Target, a DUF551 domain-containing protein (possibly a single domain of it): MIDEKKITEASDAYIGYPKEVDEGVETSMRRDAFRAGVEWFKQALWHDASEEPQVAKQILVQWLNEGEVDYEVDWVYPGVDWCIYVKNNNIIKWCYIDNLH

Starting nanobody, numbered sequentially along the chain: QVQLQESGGGLVQAGGSLRLSCAASGRTDIVSAMGWFRQAPGKEREFVATVRLRNGFTVYADFVKGRFTLSRDNAKNMVYLQMNSLKPEDTAVYYCGASRNNPLSPDPDDYDYWGQGTQVTVSS

The predicted pose of the binder on its target:
């Protein structure tokens, strides 16, 4: 689950104060821009399965399990066939575990 | 606590096919992955393919090039290696390995239990 409380806290810290009922349009637009950046980063973390990861790295993969997105943690080992791994296991996206601190 | 028995090896002409089987017995509930390795005389044990039993994920060595297919039958505690388009360089003793906690590793040191091996010989 996405941690909305932490996103809100980070947005408040960036703006300098918590959201107010009567804040100006410019401040409200900056809060919106901050959240748009968060959403972009969440999408940018994921690599398309066509892109092969570096070897000796731990990855989180998204795969289709009977039509539903599911997740698995795997290692990228030298000498294994990435394209076959993707095809046989229905991999659609992946990210490096190190990027999820 | 886990015993593995390979079968299905033999002599075949180049271009032919063989199907290897590995039966697991004993404490099979602790096995998370099963795979195949091979060893030719004077060479190190070489990874071929492995499967995670929970979800069926497979990993193959690059040299396989789509010629081999690894499958499982969890109800029978069996894994199968269908080997097609066999070449003389595929000649080796093929070993089944099982791991208790394996992220689909090609490293033989990540496998806890081993069978005795089955000979595959591919004539030119």
């Amino acid at each position: 689950m996405i941690d909305e409380k932490k996103i809100t806290e980070a947005s408040d810290a960036y703006i300098g104060y918590p959201k107010e009922v009567d804040e100006g349009v410019e401040t409200s637009m900056r809060r919106d821009a901050f959240r748009a950046g968060v959403e972009w980063f969440k999408q940018a973390l994921w690599h398309d399965a066509s892109e092969e990861p570096q070897v000796a790295k731990q990855i989180l993969v998204q795969w289709l399990n009977e039509g539903e997105v599911d997740y698995e943690v795997d290692w990228v080992y030298p000498g294994v066939d990435w394209c076959i791994y993707v095809k046989n296991n229905n991999i659609i996206k992946w990210c490096y575990i190190d990027n999820l601190h | 606590q886990v015993q593995l028995q390979e079968s299905g090896g033999g002599l075949v002409q180049a271009g032919g096919s063989l199907r290897l089987s590995c039966a697991a017995s004993g404490r099979t509930d602790i096995v998370s992955a099963m795979g195949w390795f091979r060893q030719a005389p004077g060479k190190e044990r070489e990874f071929v393919a492995t499967v995670r039993l929970r979800n069926g994920f497979t990993v193959y060595a690059d040299f396989v090039k789509g010629r081999f297919t690894l499958s499982r039958d969890n109800a029978k505690n069996m894994v199968y290696l269908q080997m097609n388009s066999l070449k003389p360089e595929d000649t080796a003793v093929y070993y089944c390995g099982a791991s208790r906690n394996n992220p689909l590793s090609p490293d033989p040191d990540d496998y806890d239990y081993w069978g005795q091996g089955t000979q595959v010989t591919v004539s030119s």

All structures and binding outcomes here are computed predictions, and none has been tested experimentally.

## Variant 1

F57H, in CDR2, leaves predicted binding about the same. Phe57 packs against the target's Trp63, Glu72, Tyr85, Asn89 and Ile91, while the smaller histidine keeps only Trp63 and Asn89. The binder's Tyr60 and Asp62 lose hydrogen bonds to the target's Asp81, and Tyr60 leaves Ile84. A new hydrogen bond from the binder's Arg52 to the target's Val73 backbone may partly compensate. The starting design remains the incumbent.

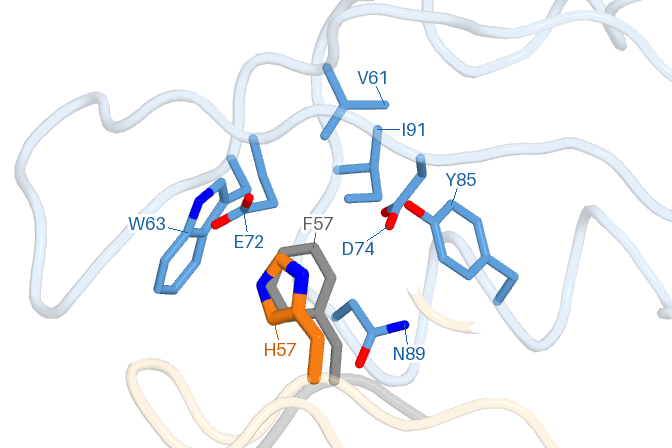
F57H near the target's Trp63, Tyr85 and Asn89, with the old side chain gray, the new one orange and target residues blue. Each close-up shows one of several predicted models, with close polar atoms joined by dashes; the discussion ignores those that don't recur across predictions.

## Variant 2

R52P, F57Y and V59T, all in CDR2, weaken predicted binding. The variant has no reliable pose, so only the old contacts offer clues. Proline cannot replace Arg52's salt bridges to the target's Glu72 and Asp74, and threonine puts a hydroxyl where Val59 meets the target's Val80 and Tyr85. Either could hurt, as could the tyrosine.

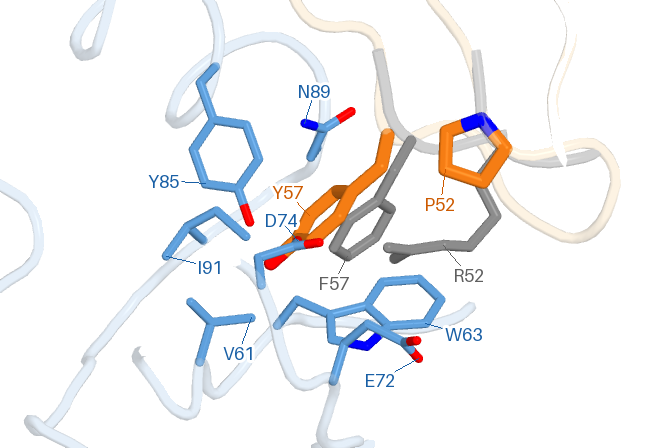
F57Y and R52P laid onto the earlier pose, near the target's Trp63, Glu72 and Asp74.

## Variant 3

With R54K, F57Y and the CDR3 edit L104H, predicted binding is weaker, and the complex cannot be placed with confidence. Arg54 forms a salt bridge to the target's Glu72, and Leu104 only grazes its Asp74 and Tyr77. Lysine keeps the charge but lacks arginine's broad hydrogen-bonding tip. F57Y, shared with the previous variant, is also a suspect.

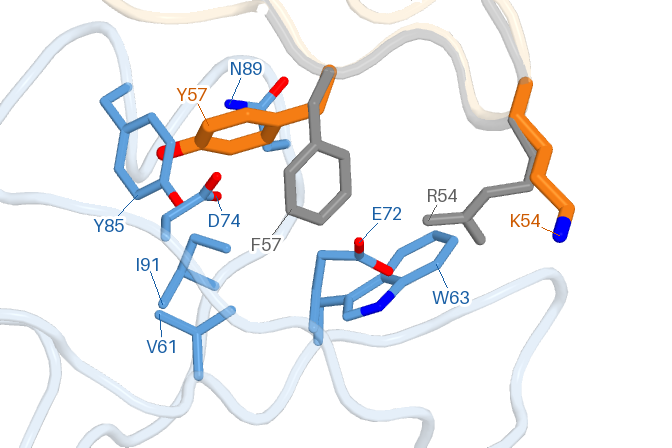
F57Y and R54K superimposed on the earlier pose, beside the target's Trp63, Glu72 and Tyr85.

## Variant 4

F57I, T58Q and D107Y make predicted binding stronger. Ile57 retains the target's Trp63, Glu72 and Asn89 while giving up Tyr85 and Ile91. Gln58 keeps threonine's backbone hydrogen bond to Asn89. In CDR3, Asp107 had no lasting contact, whereas Tyr107 packs against the target's Tyr77. That contact, along with shedding a negative charge near an acidic surface, plausibly helps, though no edit is isolated. This variant becomes the incumbent.

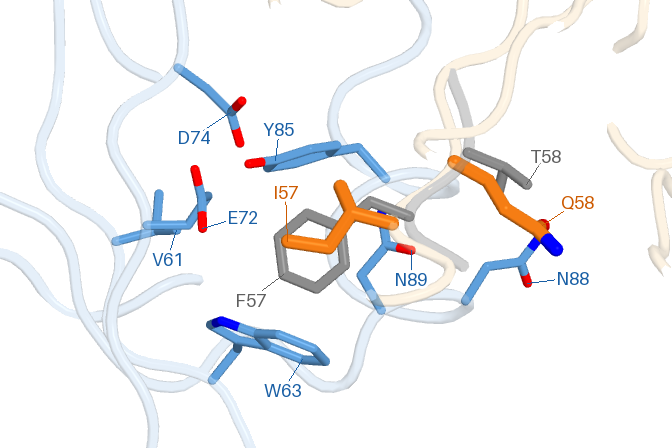
F57I and T58Q beside the target's Trp63, Glu72, Asn88 and Asn89.

## Variant 5

Predicted binding is much weaker with I57T and the CDR3 edit P103F, and no dependable pose emerges. Threonine offers less nonpolar surface than Ile57 to the target's Trp63. Pro103 only brushes the target's Tyr77, but a bulky ring there could crowd the interface or reshape the loop. The effects cannot be separated.

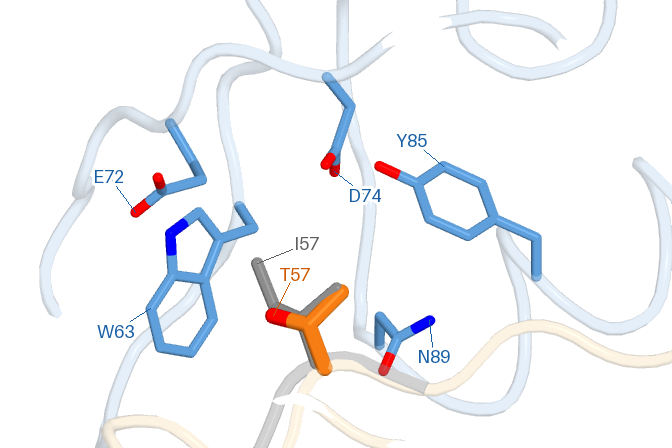
I57T among the target's Trp63, Glu72 and Asn89.

## Variant 6

P103V and S105V make no appreciable difference to predicted binding. Val103 packs against the target's Trp75, replacing proline's glancing contact with Tyr77, and Val105 skims Tyr77 just as serine does. These CDR3 positions appear peripheral, since added packing brings no clear gain. The incumbent stays.

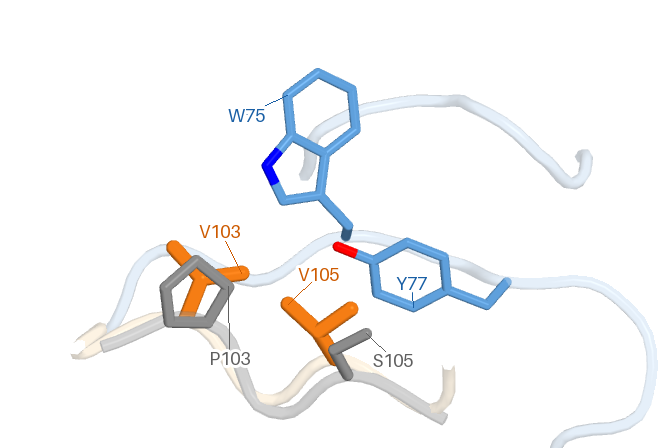
P103V and S105V near the target's Trp75 and Tyr77.

## Variant 7

V59F, alone in CDR2, makes predicted binding much stronger. Valine touches the target's Val80 and Tyr85. Phenylalanine keeps both and extends to Asp74 and Tyr77, while the binder's Leu104 gains a backbone hydrogen bond to Tyr77. The ring appears to fill a largely hydrophobic space between the target's strand, loop and helix that valine leaves partly empty. This variant is the new incumbent.

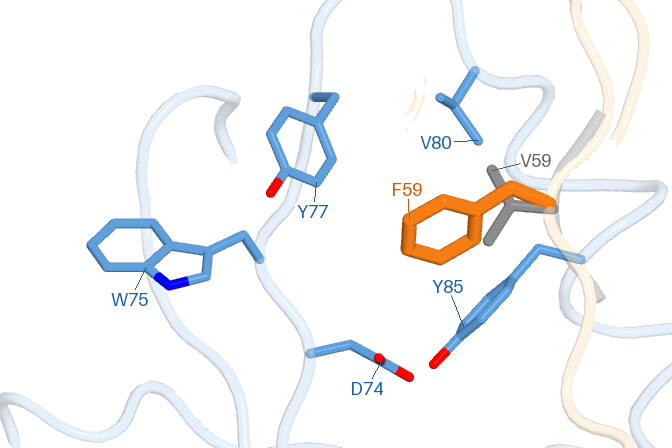
V59F among the target's Asp74, Tyr77, Val80 and Tyr85.

## Variant 8

A33V in CDR1 and P103S in CDR3 together strengthen predicted binding. Neither position holds a persistent contact with the target before or after, so the contacts do not explain the gain. An indirect effect on loop shape is possible. Both edits pass into the incumbent.

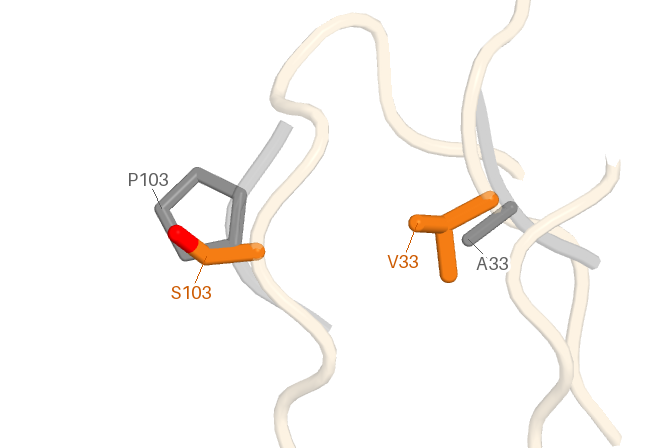
P103S and A33V, with no target residue close enough to be drawn.

## Variant 9

F59P leaves predicted binding much weaker. The variant loses its well-defined pose along with the ring that spans the target's Asp74, Tyr77, Val80 and Tyr85. Proline is too short to fill that space, and its constrained backbone may also distort this stretch of CDR2.

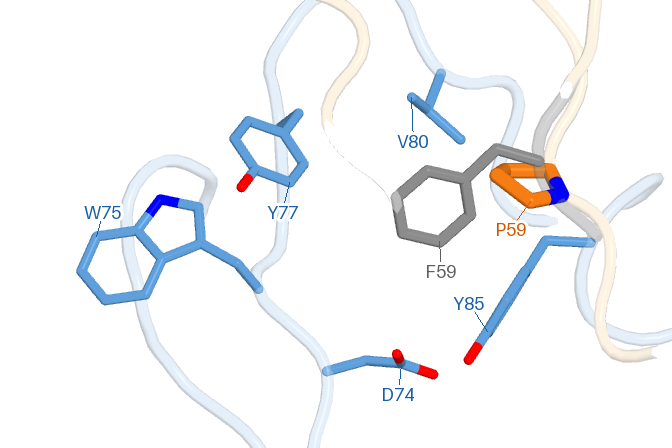
F59P beside the target's Tyr77, Val80 and Tyr85.

## Variant 10

N55Y and I57V, both in CDR2, sharply weaken predicted binding, leaving the pose uncertain. Asn55 lies against the target's Trp63 and hydrogen-bonds to Glu72, an arrangement that the much longer tyrosine probably cannot reproduce. Valine also shortens Ile57, which packs on those same target residues, so either edit could be responsible.

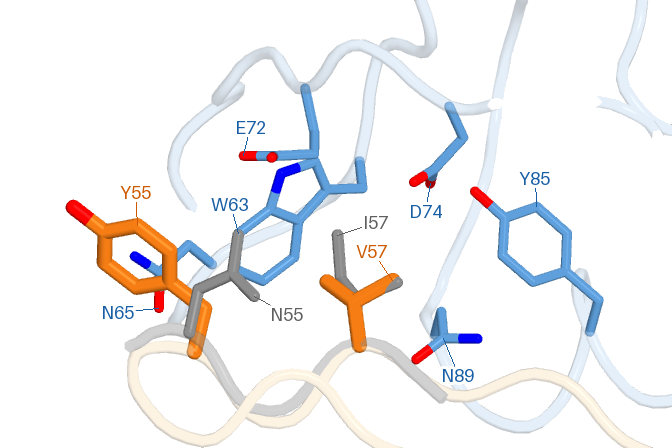
I57V and N55Y near the target's Trp63, Asn65 and Glu72.

## Variant 11

Combining R52Y, F59Y and Y107N gives much weaker predicted binding. No convincing pose is found. The edits remove the charge that pairs with the target's Glu72 and Asp74, add a hydroxyl to the well-packed Phe59 ring, and take away the ring that position 107 sets against the target's Tyr77. Whether tyrosine alone would suit position 59 remains open.

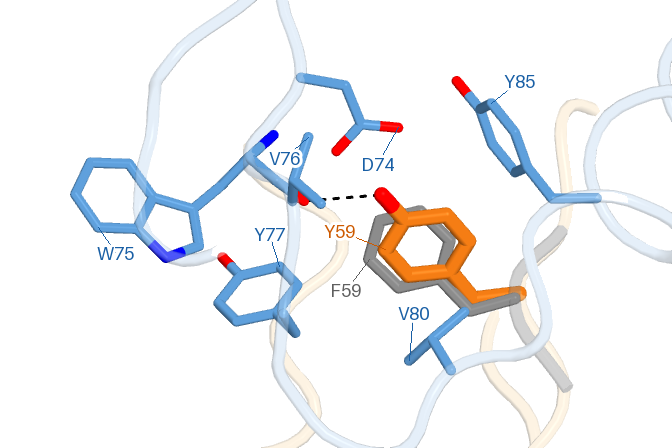
F59Y near the target's Asp74, Val76, Tyr77 and Tyr85.

## Variant 12

Predicted binding becomes much weaker with P106E and Y107F in CDR3. Pro106 rests against the target's Tyr77 and Val80, and Tyr107 against Tyr77, but the variant has no trustworthy pose to compare. Glutamate likely suits this nonpolar patch poorly, especially with acidic target residues in the region. Losing the tyrosine hydroxyl may matter too.

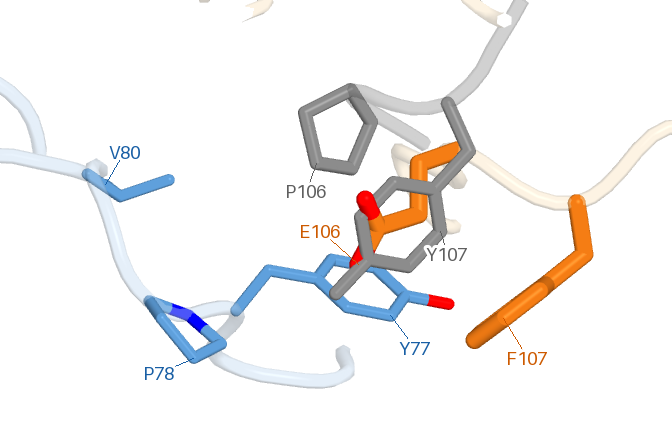
P106E and Y107F beside the target's Tyr77, Pro78 and Val80.

## Variant 13

R54L, I57V and Y107F together produce much weaker predicted binding, again without a settled pose. Leucine cannot form Arg54's salt bridge to the target's Glu72, and valine trims the packing surface facing Trp63. I57V and Y107F have each appeared in another much weaker variant, so the lost charge is only one candidate.

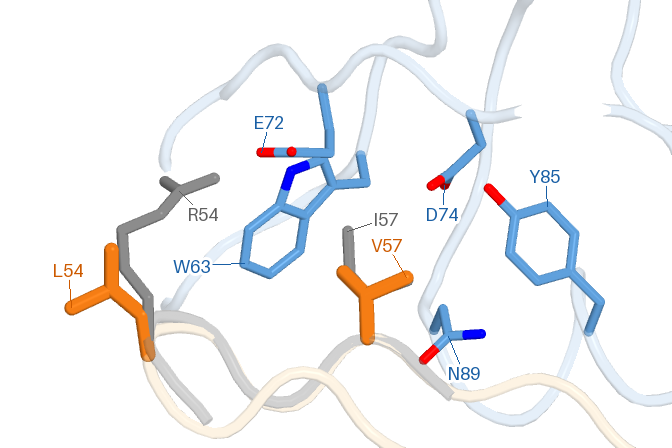
I57V and R54L near the target's Trp63, Glu72 and Asp74.

## Variant 14

With R54K and L104F, predicted binding is weaker. Lys54 only grazes the target's Glu72, losing arginine's salt bridge despite having the same charge. Phe104 keeps the backbone hydrogen bond to the target's Tyr77 and adds packing on Tyr77 and Val80. However, the binder's Phe59 loses Tyr77 and its Pro106 loses Val80, suggesting that the new ring competes with its neighbors for the same surface.

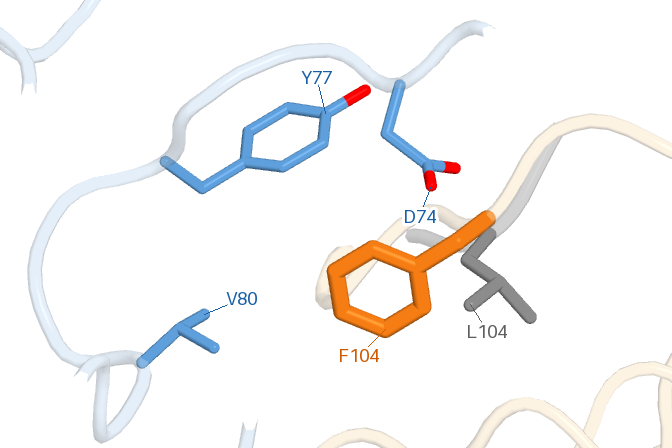
L104F beside the target's Asp74, Tyr77 and Val80.

## Variant 15

P108E, in CDR3, leaves predicted binding essentially unchanged. Neither proline nor glutamate makes a sustained contact with the target, which probably explains why a negative charge is tolerated here. The edit is not carried forward.

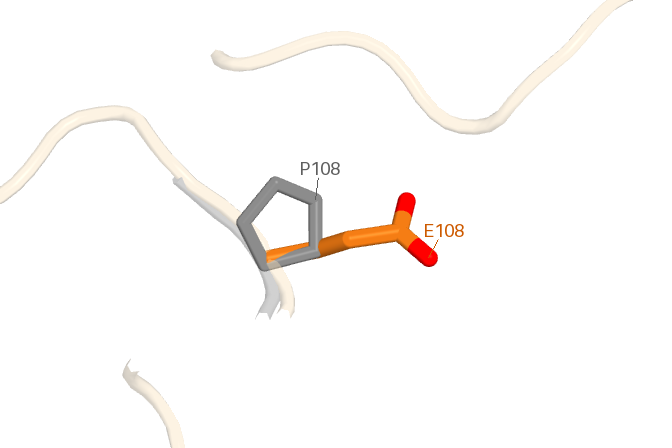
P108E, with no target residue near enough to appear.

## Variant 16

R52N and I57Y make predicted binding much weaker, and the binder's placement becomes unreliable. Asparagine is too short and lacks the charge to reproduce Arg52's salt bridges to the target's Glu72 and Asp74. Tyrosine may fit poorly beside the target's Trp63 and Asn89, although size alone is a doubtful explanation, since phenylalanine fits there in the starting design.

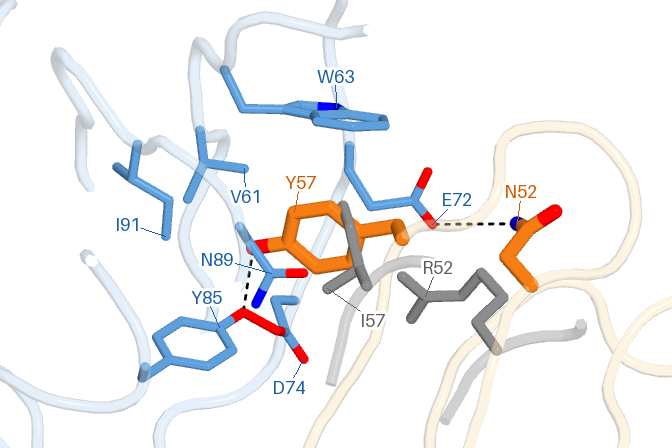
I57Y and R52N near the target's Trp63, Glu72, Asp74 and Asn89.

## Variant 17

Predicted binding holds about level with S105R and P106I. Arg105, like serine, has only marginal contact with the target's Tyr77, and Ile106 takes over proline's packing on Tyr77 and Val80. Position 106 thus seems to need a nonpolar surface more than proline's particular ring. The incumbent is unchanged.

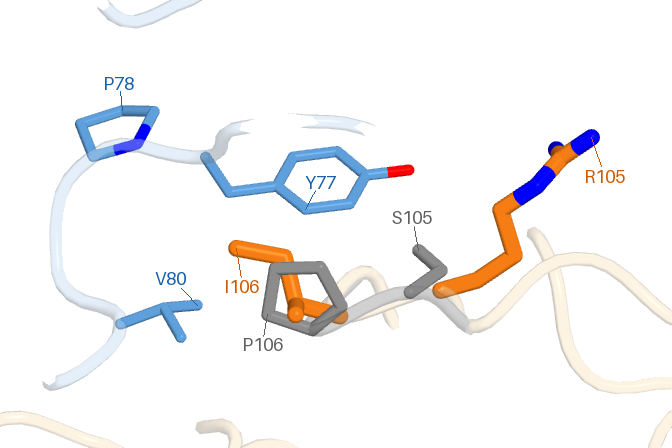
P106I and S105R beside the target's Tyr77, Pro78 and Val80.

## Variant 18

R54W, I57M and Y107F result in much weaker predicted binding. Trp54 makes only slight contact with the target's Glu72, and the salt bridge is gone. Met57 keeps isoleucine's contacts and adds the target's Tyr85, while Phe107 still packs on Tyr77. With that packing preserved, the lost salt bridge is the most visible explanation, though the other edits may contribute.

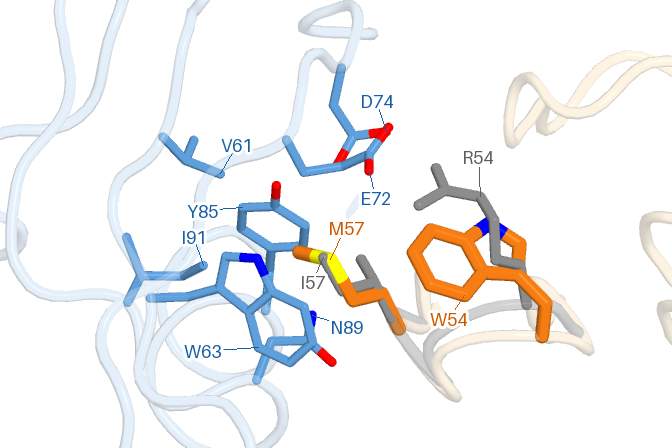
I57M and R54W near the target's Trp63, Glu72 and Tyr85.

## The final design

The best design is variant 8, which carries A33V, F57I, T58Q, V59F, P103S and D107Y. Its interface is modelled with confidence, and its predicted binding is much stronger than that of the starting nanobody.

Final sequence: QVQLQESGGGLVQAGGSLRLSCAASGRTDIVSVMGWFRQAPGKEREFVATVRLRNGIQFYADFVKGRFTLSRDNAKNMVYLQMNSLKPEDTAVYYCGASRNNSLSPYPDDYDYWGQGTQVTVSS

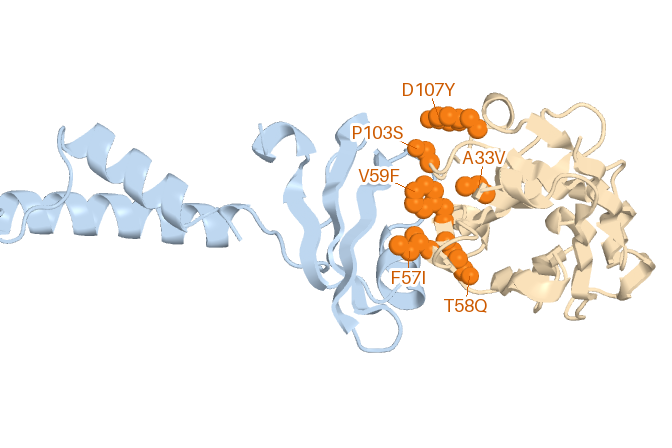
The final complex, with the target pale blue, the binder pale orange and side chains that differ from the start as orange spheres.

## What the predictions favor

The clearest preference is for phenylalanine at binder position 59, reaching the target's Asp74, Tyr77, Val80 and Tyr85. Valine does much less there, and proline should be avoided.

The predictions also favor arginines at binder positions 52 and 54, facing the target's acidic Glu72 and Asp74. Every variant replacing either has weaker predicted binding, even with lysine at 54, though all carry other edits. Nearby, the binder's Asn55 and Ile57 cover the target's Trp63. Phenylalanine and histidine are also accommodated at 57, while tyrosine, threonine, valine and methionine appear only in combinations predicted to be weaker.

In CDR3, the predictions favor proline or isoleucine at 106 and tyrosine at 107, against the target's Tyr77. Glutamate at 106 and phenylalanine at 104 or 107 warrant caution, although none is tested alone. Positions 105 and 108 look permissive. Val33 and Ser103 are favored as a pair, with no direct contact to explain why.

Backbone hydrogen bonds complete the modelled interface, joining binder positions 58, 60, 62 and 104 to the target's Asn89, Asp81, Gly79 and Tyr77, respectively. The favored binder preserves these, keeps both arginines, and fills the space at 59 without crowding it from CDR3.